The starting design is a 79-residue minibinder with three helices, and it lays the middle one across a patch of loops and strands on its target, a beta/gamma crystallin. Every structure and binding effect described here is computed, and none has been measured.

The target, possibly one domain of the full protein: MLRQIGLTWAAALLATMPLAAQDIMDGAAFDAHVTGRTITFRTDTTDVYGVERYMPGRRVMWSSVEGICQYGVWFESKGDICFRYDHDPEHKCWTIYDEPGGIRGVYTTSPPYTVIYEVPDADTPLICNDLSS

The starting binder: QEKHKISKKELELLEKLIEIARELEAKGKYVGAVVLYMQALGLIKRTEGNPPLEELAEELKKIIKEVKKKVKEQRKKKQ

This is the structural model for those sequences.
């Protein structure tokens, strides 16, 4: 008589990863979320903080609300996502949180530690004034 | 610092920005419309003024203010 040996008692202890790691995005998670997208950001007090296009190779193009575009790269450093733009030697670092409405970024480089939010479904094209000298 | 006279290429860009912003506004894409209207205003501010451009800049400021109200109203209705 063959006995069935069920797996009824082996379930509960395989998921040991802390949930806190799922809320903060590392470089791989950030890359998967942003690359190929153009994302509009807001703050609590402004409807538009800026627009950033994310390209393969961790390349970015930032447009201020005045339409001046700045080219750069992003990289992971010490649990943050950091940006270096070609015109500015200062790295600008953010802790990035994965939230239901999109990402939330908290600036960590210097006070006042600005908070930005992804604006869902903005559909803003990135248009640069590349006629600036 | 020093501003330059608006070029023909810059005028074409200005017209394109406003055209696209109006299309986005008509579709209820108010955040996108605000971005492009603000970019149009920024382009004018970086050039030497003339009476038509100064009039357009003032009109753009009014439009931006009104569309920002629609952004806030739309956000409140969703939450």
């Amino acid at each position: 008589m063959l006995r069935q040996i069920g797996l009824t008692w082996a379930a509960a202890l395989l998921a040991t990863m802390p949930l806190a790691a799922q809320d903060i995005m590392d470089g791989a998670a950030f890359d998967a979320h942003v690359t190929g997208r153009t994302i509009t950001f807001r703050t609590d007090t402004t409807d538009v903080y800026g627009v950033e296009r994310y390209m393969p190779g961790r390349r970015v193009m930032w447009s201020s609300v005045e339409g001046i575009c700045q080219y750069g790269v992003w990289f992971e450093s010490k649990g943050d996502i950091c940006f270096r733009y070609d015109h500015d030697p200062e790295h600008k670092c953010w802790t990035i949180y994965d939230e239901p409405g999109g990402i939330r970024g908290v600036y960590t480089t210097s006070p006042p530690y600005t908070v930005i939010y992804e604006v869902p479904d903005a559909d803003t094209p990135l248009i640069c004034n590349d006629l600036s000298s | 610092q020093e501003k330059h006279k608006i070029s023909k290429k810059e005028l074409e860009l200005l017209e394109k920005l406003i055209e696209i912003a109006r299309e986005l506004e008509a579709k209820g894409k108010y955040v996108g419309a605000v971005v492009l209207y603000m970019q149009a205003l920024g382009l004018i501010k970086r050039t030497e003024g003339n009476p038509p451009l100064e009039e357009l800049a003032e009109e753009l400021k009014k439009i931006i203010k009104e569309v920002k109200k629609k952004v806030k109203e739309q956000r409140k209705k969703k939450q």

On helix 2, Val31, Val35, Leu36 and Leu38's predecessor in sequence are best read as one face: the binder's Val31, Val35, Leu36 and Met38 cover a largely nonpolar surface that includes the target's Val48, Val65, Val119, Pro125 and Ile127. Further along, binder Gln39 and Arg46 hydrogen-bond to the target's Ser63 to Glu66 stretch. Helix 1 lies against target Ile127, Asn129 and Leu131, while Lys29 in the following loop pairs with target Asp123, and helix 3 meets target Asp47. Each round makes one or two swaps in the best design so far, which we call the reference.

The first round tries L17I, and predicted affinity is essentially unchanged. Both isomers rest against the target's Ile127 from helix 1, so moving the branch point seems to matter little. There are small shifts elsewhere, including loss of the hydrogen bond from binder Gln39 to target Ser63 and a new salt bridge from binder Lys72 to target Asp47. The starting design remains the reference.

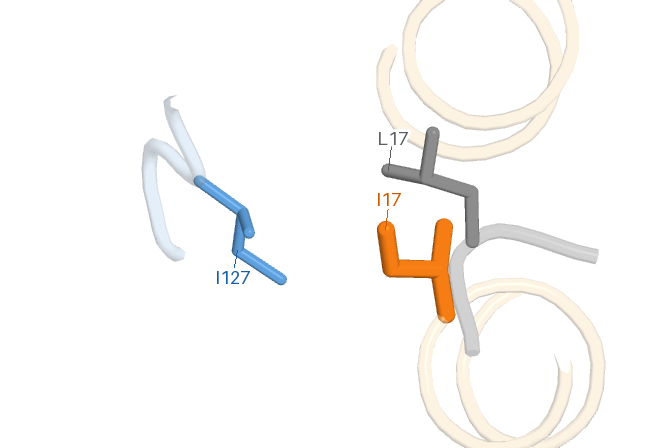
L17I beside target Ile127, with the old side chain in gray, the new one in orange and the target's residues in blue. Throughout, dashed lines are the polar contacts of just the one model drawn; only those that persist from model to model count as bonds in the text.

With R75L, predicted affinity decreases. Arg75 on helix 3 forms a salt bridge with the target's Asp47, although it also lies near the positive charge of target Arg42. The leucine variant cannot be placed reliably, so we have no new contacts to read. The salt bridge is probably worth more than any relief from repulsion, and the arginine stays.

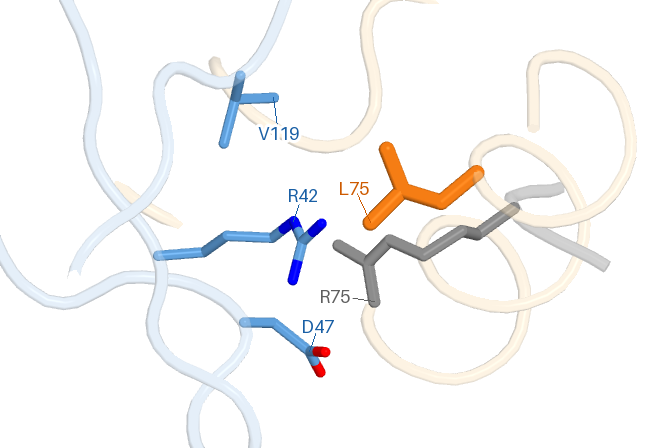
R75L with target Arg42, Asp47 and Val119.

Round three brings G42H, which increases predicted affinity. Glycine at this point on helix 2 hardly reaches the target's Glu66, whereas the histidine ring lies against it. Nearby, binder Gln39 gains a hydrogen bond to the backbone of target Ser64 and closer contact with Val65. Binder Lys29 also picks up the backbone of target Asp121, though Arg46 leaves target Ile68. Filling the space above the glycine plausibly seats the helix better, and His42 becomes part of the reference.

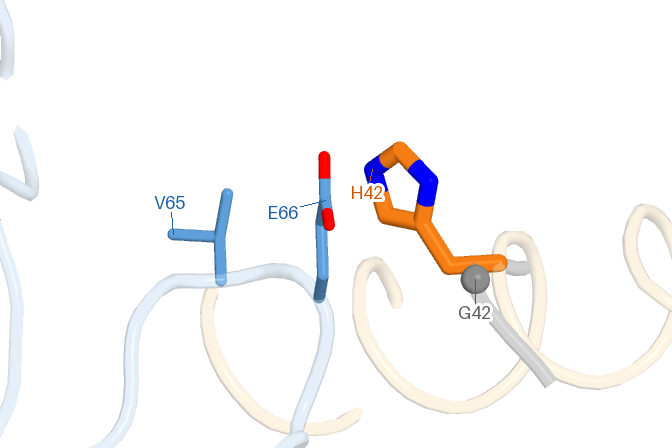
G42H next to target Val65 and Glu66.

Next comes L24W, and predicted affinity decreases. Leu24 on helix 1 only grazes the target's Asp123 and Pro125, while tryptophan leans on the proline and hydrogen-bonds to the Asp123 backbone. However, binder Lys29 loses its bond to target Asp121, and binder Gln39 fits less closely against target Val65. The bulky ring may be making its own contacts at the expense of others, and it is not kept.

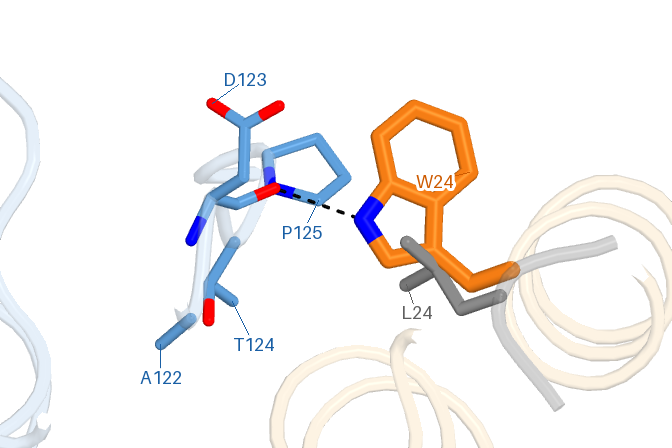
L24W among target Ala122, Asp123, Thr124 and Pro125.

Round five pairs Q39R with K68N, and the result is a large decrease in predicted affinity. In the reference, Gln39 is closely fitted to the target, with hydrogen bonds to Ser63 and the Ser64 backbone, a main-chain bond to Val65, and contact with Gly67. Lys68 on helix 3 merely brushes target Asp47. No dependable pose emerges for the variant. Suspicion falls on position 39, but this round alone cannot separate the swaps, and both are dropped.

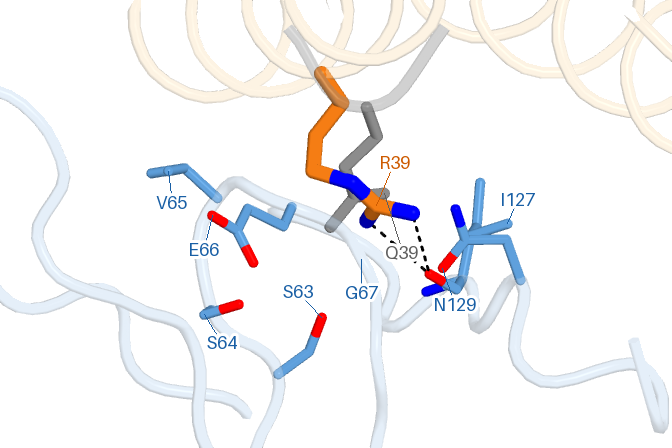
Q39R, from the double swap, with target Ser63 to Gly67, Ile127 and Asn129.

Q39E, made alone, also decreases predicted affinity sharply. Glutamate has nearly the shape of glutamine, but its charged side chain cannot donate a hydrogen bond. The variant has no trustworthy placement, so the explanation is an inference: a site lined with backbone groups, close to the target's Glu66, probably suits a neutral amide much better than a carboxylate.

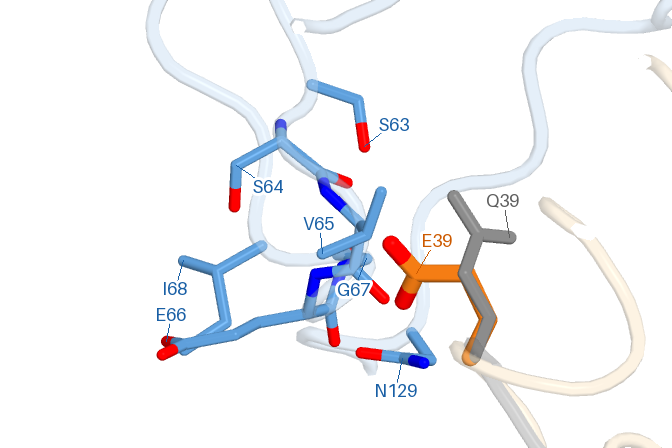
Q39E laid onto the earlier design's pose, with target Ser63 to Ile68 and Asn129.

Round seven takes Q39R by itself, and predicted affinity again decreases steeply, with no reliable pose. The arginine is therefore enough to produce a loss like that of round five, without any help from K68N. Since either charge fares badly, the site seems to depend on glutamine's particular reach and hydrogen bonding. The reference keeps Gln39.

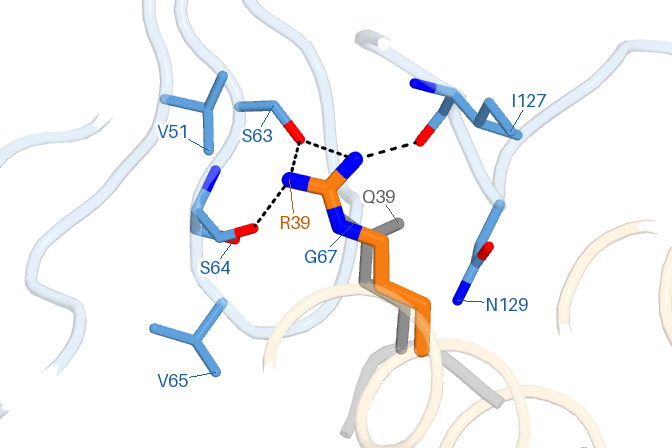
Q39R with target Val51, Ser63, Ser64, Val65, Gly67, Ile127 and Asn129.

V34L and M38L arrive together in round eight and give a large increase in predicted affinity. The two sit a turn apart on helix 2. Val34 lightly touches the target's Val48, and Leu34 extends that light touch to Asp47, while Leu38 covers target Val65 as the methionine does. Further along, binder His42 gains a hydrogen bond to the Val65 backbone, and Arg46 returns to target Ile68. Leucine favors a helix more than valine and is less flexible than methionine, so the pair may steady this face. Neither swap can be credited alone, and both enter the reference.

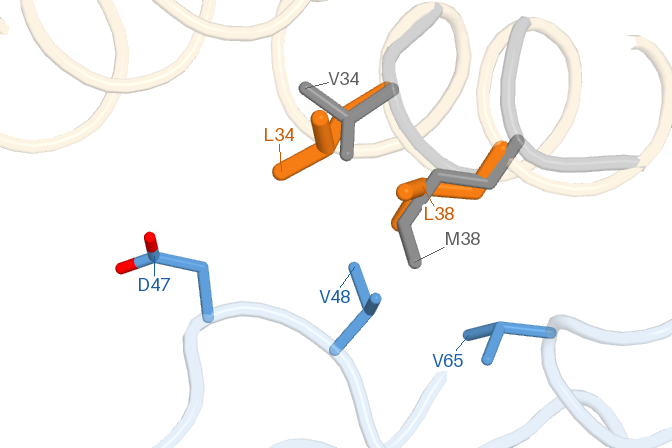
V34L and M38L facing target Asp47, Val48 and Val65.

The next swap is V35T, and predicted affinity increases. Val35 contacts the target's Val48, Val51 and Thr124. Threonine, similar in shape, keeps Val48 and Thr124 but lets go of Val51, and binder His42 now settles against target Val65. A hydroxyl may suit the partly polar surroundings, but no new hydrogen bond appears, and the contacts do not fully explain the gain. Thr35 is carried forward.

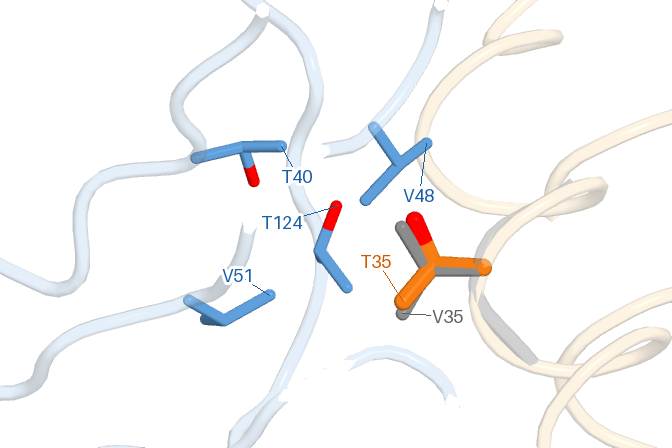
V35T amid target Thr40, Val48, Val51 and Thr124.

In round ten, L34A decreases predicted affinity. In the current reference, Leu34 sits firmly against the target's Asp47 and Val48, and alanine is too short to hold any lasting contact. Alanine is also a good helix former, which suggests that leucine contributes through its reach and nonpolar surface. Leu34 stays.

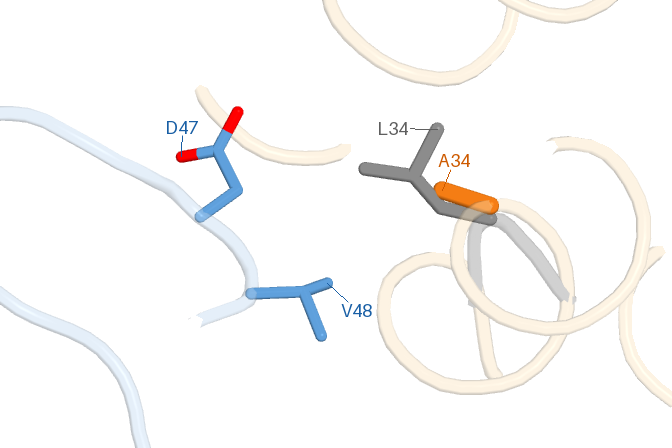
L34A opposite target Asp47 and Val48.

V31M follows, with a large decrease in predicted affinity. Val31, near the start of helix 2, nestles against the target's Val119 and Ala122. Methionine keeps these and stretches to target Asp47 and Val48, while binder His42 and Arg46 gain polar contacts with target Glu66. Yet the main-chain bond from binder Gln39 to target Val65 disappears, and binder Glu10 and Val71 come away from target Leu131 and Asp47, respectively. The longer side chain seems to shift the whole binder, so valine is retained.

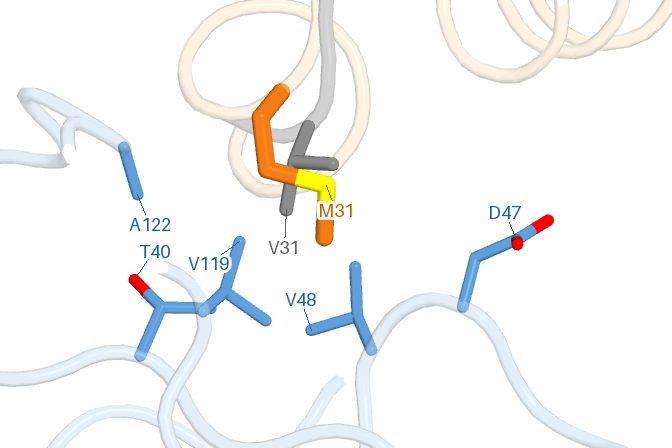
V31M with target Thr40, Asp47, Val48, Val119 and Ala122.

Round twelve combines V31H and Q39V, and predicted affinity decreases markedly. His31 hydrogen-bonds to the backbone of target Asp47 and touches Val48 and Val119, but gives up Ala122. Val39 still meets target Val65, though all the hydrogen bonds made by Gln39 are gone. Both positions have already proved sensitive, so either swap could be responsible, and neither is kept.

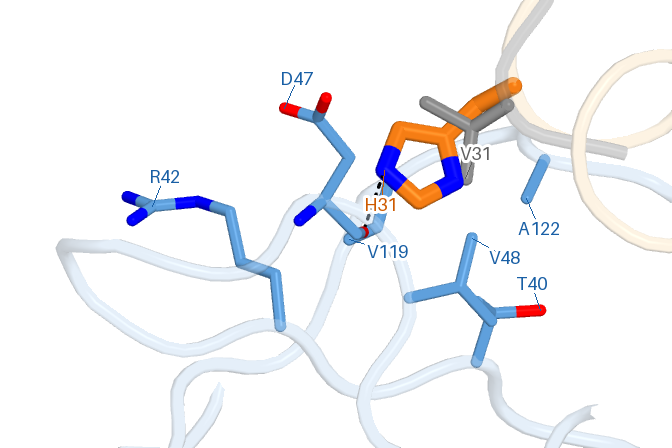
V31H, from the double swap, with target Thr40, Arg42, Asp47, Val48, Val119 and Ala122.

L36F produces a steep decrease in predicted affinity. Phenylalanine contacts the same target residues as leucine, Pro125 and Ile127, but the surroundings change. Binder Leu17 parts from Ile127, Lys29 loses its salt bridge to target Asp123, and Gln39 loses its bond to target Ser63. The ring is probably too large for a space that leucine already fills, and the reference is unchanged.

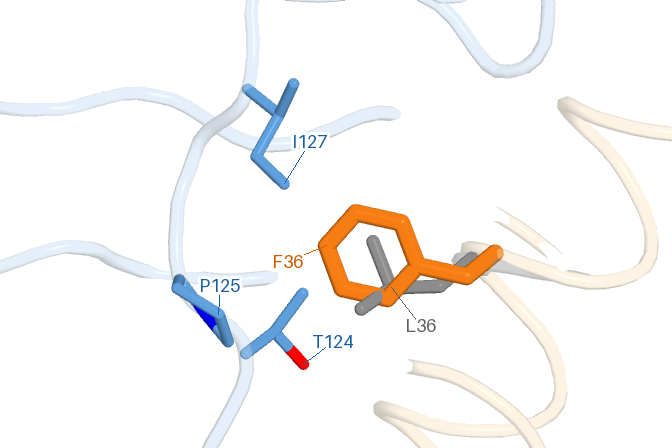
L36F against target Thr124, Pro125 and Ile127.

With K78R, predicted affinity holds about level. Lys78, at the end of helix 3, has no persistent contact with the target. Arginine reaches the backbone of target Pro120, while binder Glu10 loses touch with target Leu131. An exposed hydrogen bond at a helix end competes with water and may be worth little. The swap is not adopted.

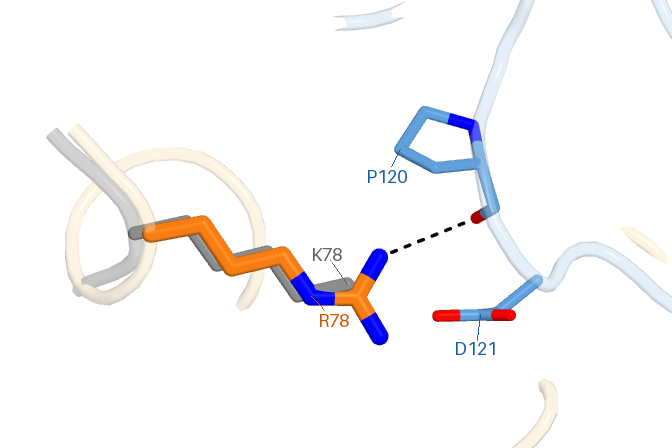
K78R near target Pro120 and Asp121.

Round fifteen, K68R, makes no appreciable difference to predicted affinity. The lysine's glancing contact with the target's Asp47 becomes a salt bridge. That aspartate already pairs with binder Arg75, which may be why another partner adds so little. Lys68 remains in the reference.

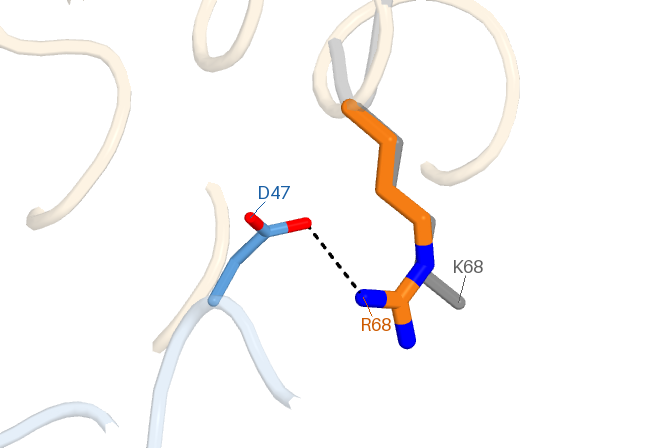
K68R beside target Asp47.

After L43N, predicted affinity is much the same. Leu43 on helix 2 scarcely meets the target's Asn129, and asparagine forms a hydrogen bond with it. Meanwhile, binder Glu10 draws away from target Leu131, and His42 lies less closely on target Val65. The gain and losses may cancel, and the leucine stays.

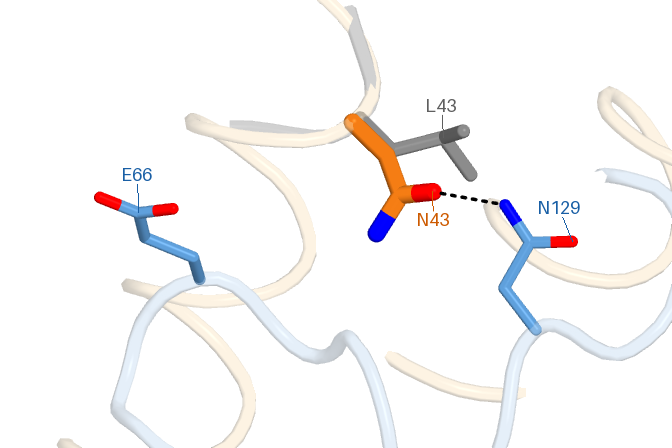
L43N with target Glu66 and Asn129.

K68E likewise leaves predicted affinity about where it is. The swap replaces a marginal contact with a negative charge close to the target's Asp47, where we might expect repulsion. Since neither arginine nor glutamate moves the result, position 68 is probably exposed enough for water to screen its charge. This swap is also set aside.

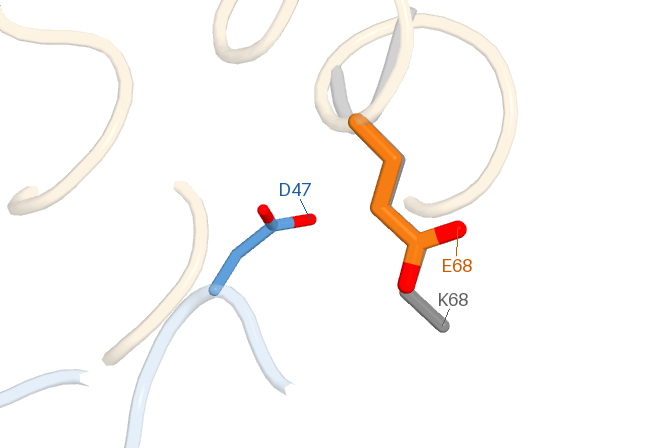
K68E beside target Asp47.

The best design overall thus carries V34L, V35T, M38L and G42H, all on helix 2. Its predicted affinity is far higher than that of the start, and its interface is modelled with confidence.

Its sequence: QEKHKISKKELELLEKLIEIARELEAKGKYVGALTLYLQALHLIKRTEGNPPLEELAEELKKIIKEVKKKVKEQRKKKQ

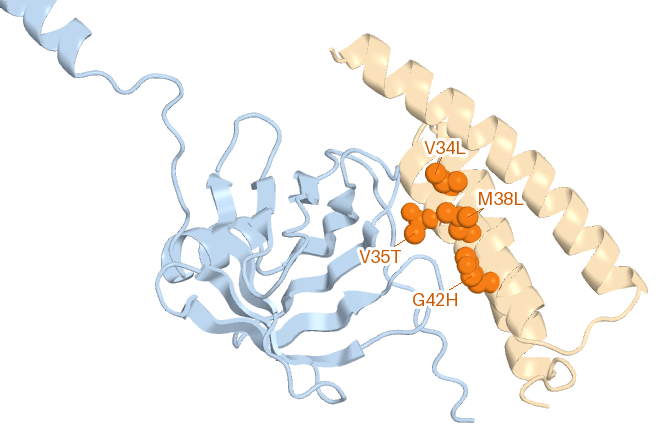
The whole final complex, with the target in pale blue, the binder in pale orange and the side chains that differ from the start as orange spheres.

What the predictions favor against this target is a closely fitted central helix. Binder position 39 wants glutamine, which hydrogen-bonds along the target's Ser63 to Val65. Positions 31 and 36 want aliphatic side chains of modest size, valine against target Val119 and Ala122, and leucine against target Pro125 and Ile127. Leucines at 34 and 38, favored as a pair, cover target Val48 and Val65, with threonine at 35 beside target Thr124 and histidine at 42 over target Val65 and Glu66. On helix 3, Arg75 is worth keeping as a partner for target Asp47.

The predictions argue against a charge at 39, extra bulk at 24, 31 or 36, and trimming 34 to alanine. New polar contacts from positions 43, 68 and 78 bring no clear benefit. A swap here is best judged by what happens across the whole interface, because a larger side chain can gain contacts of its own while predicted affinity decreases.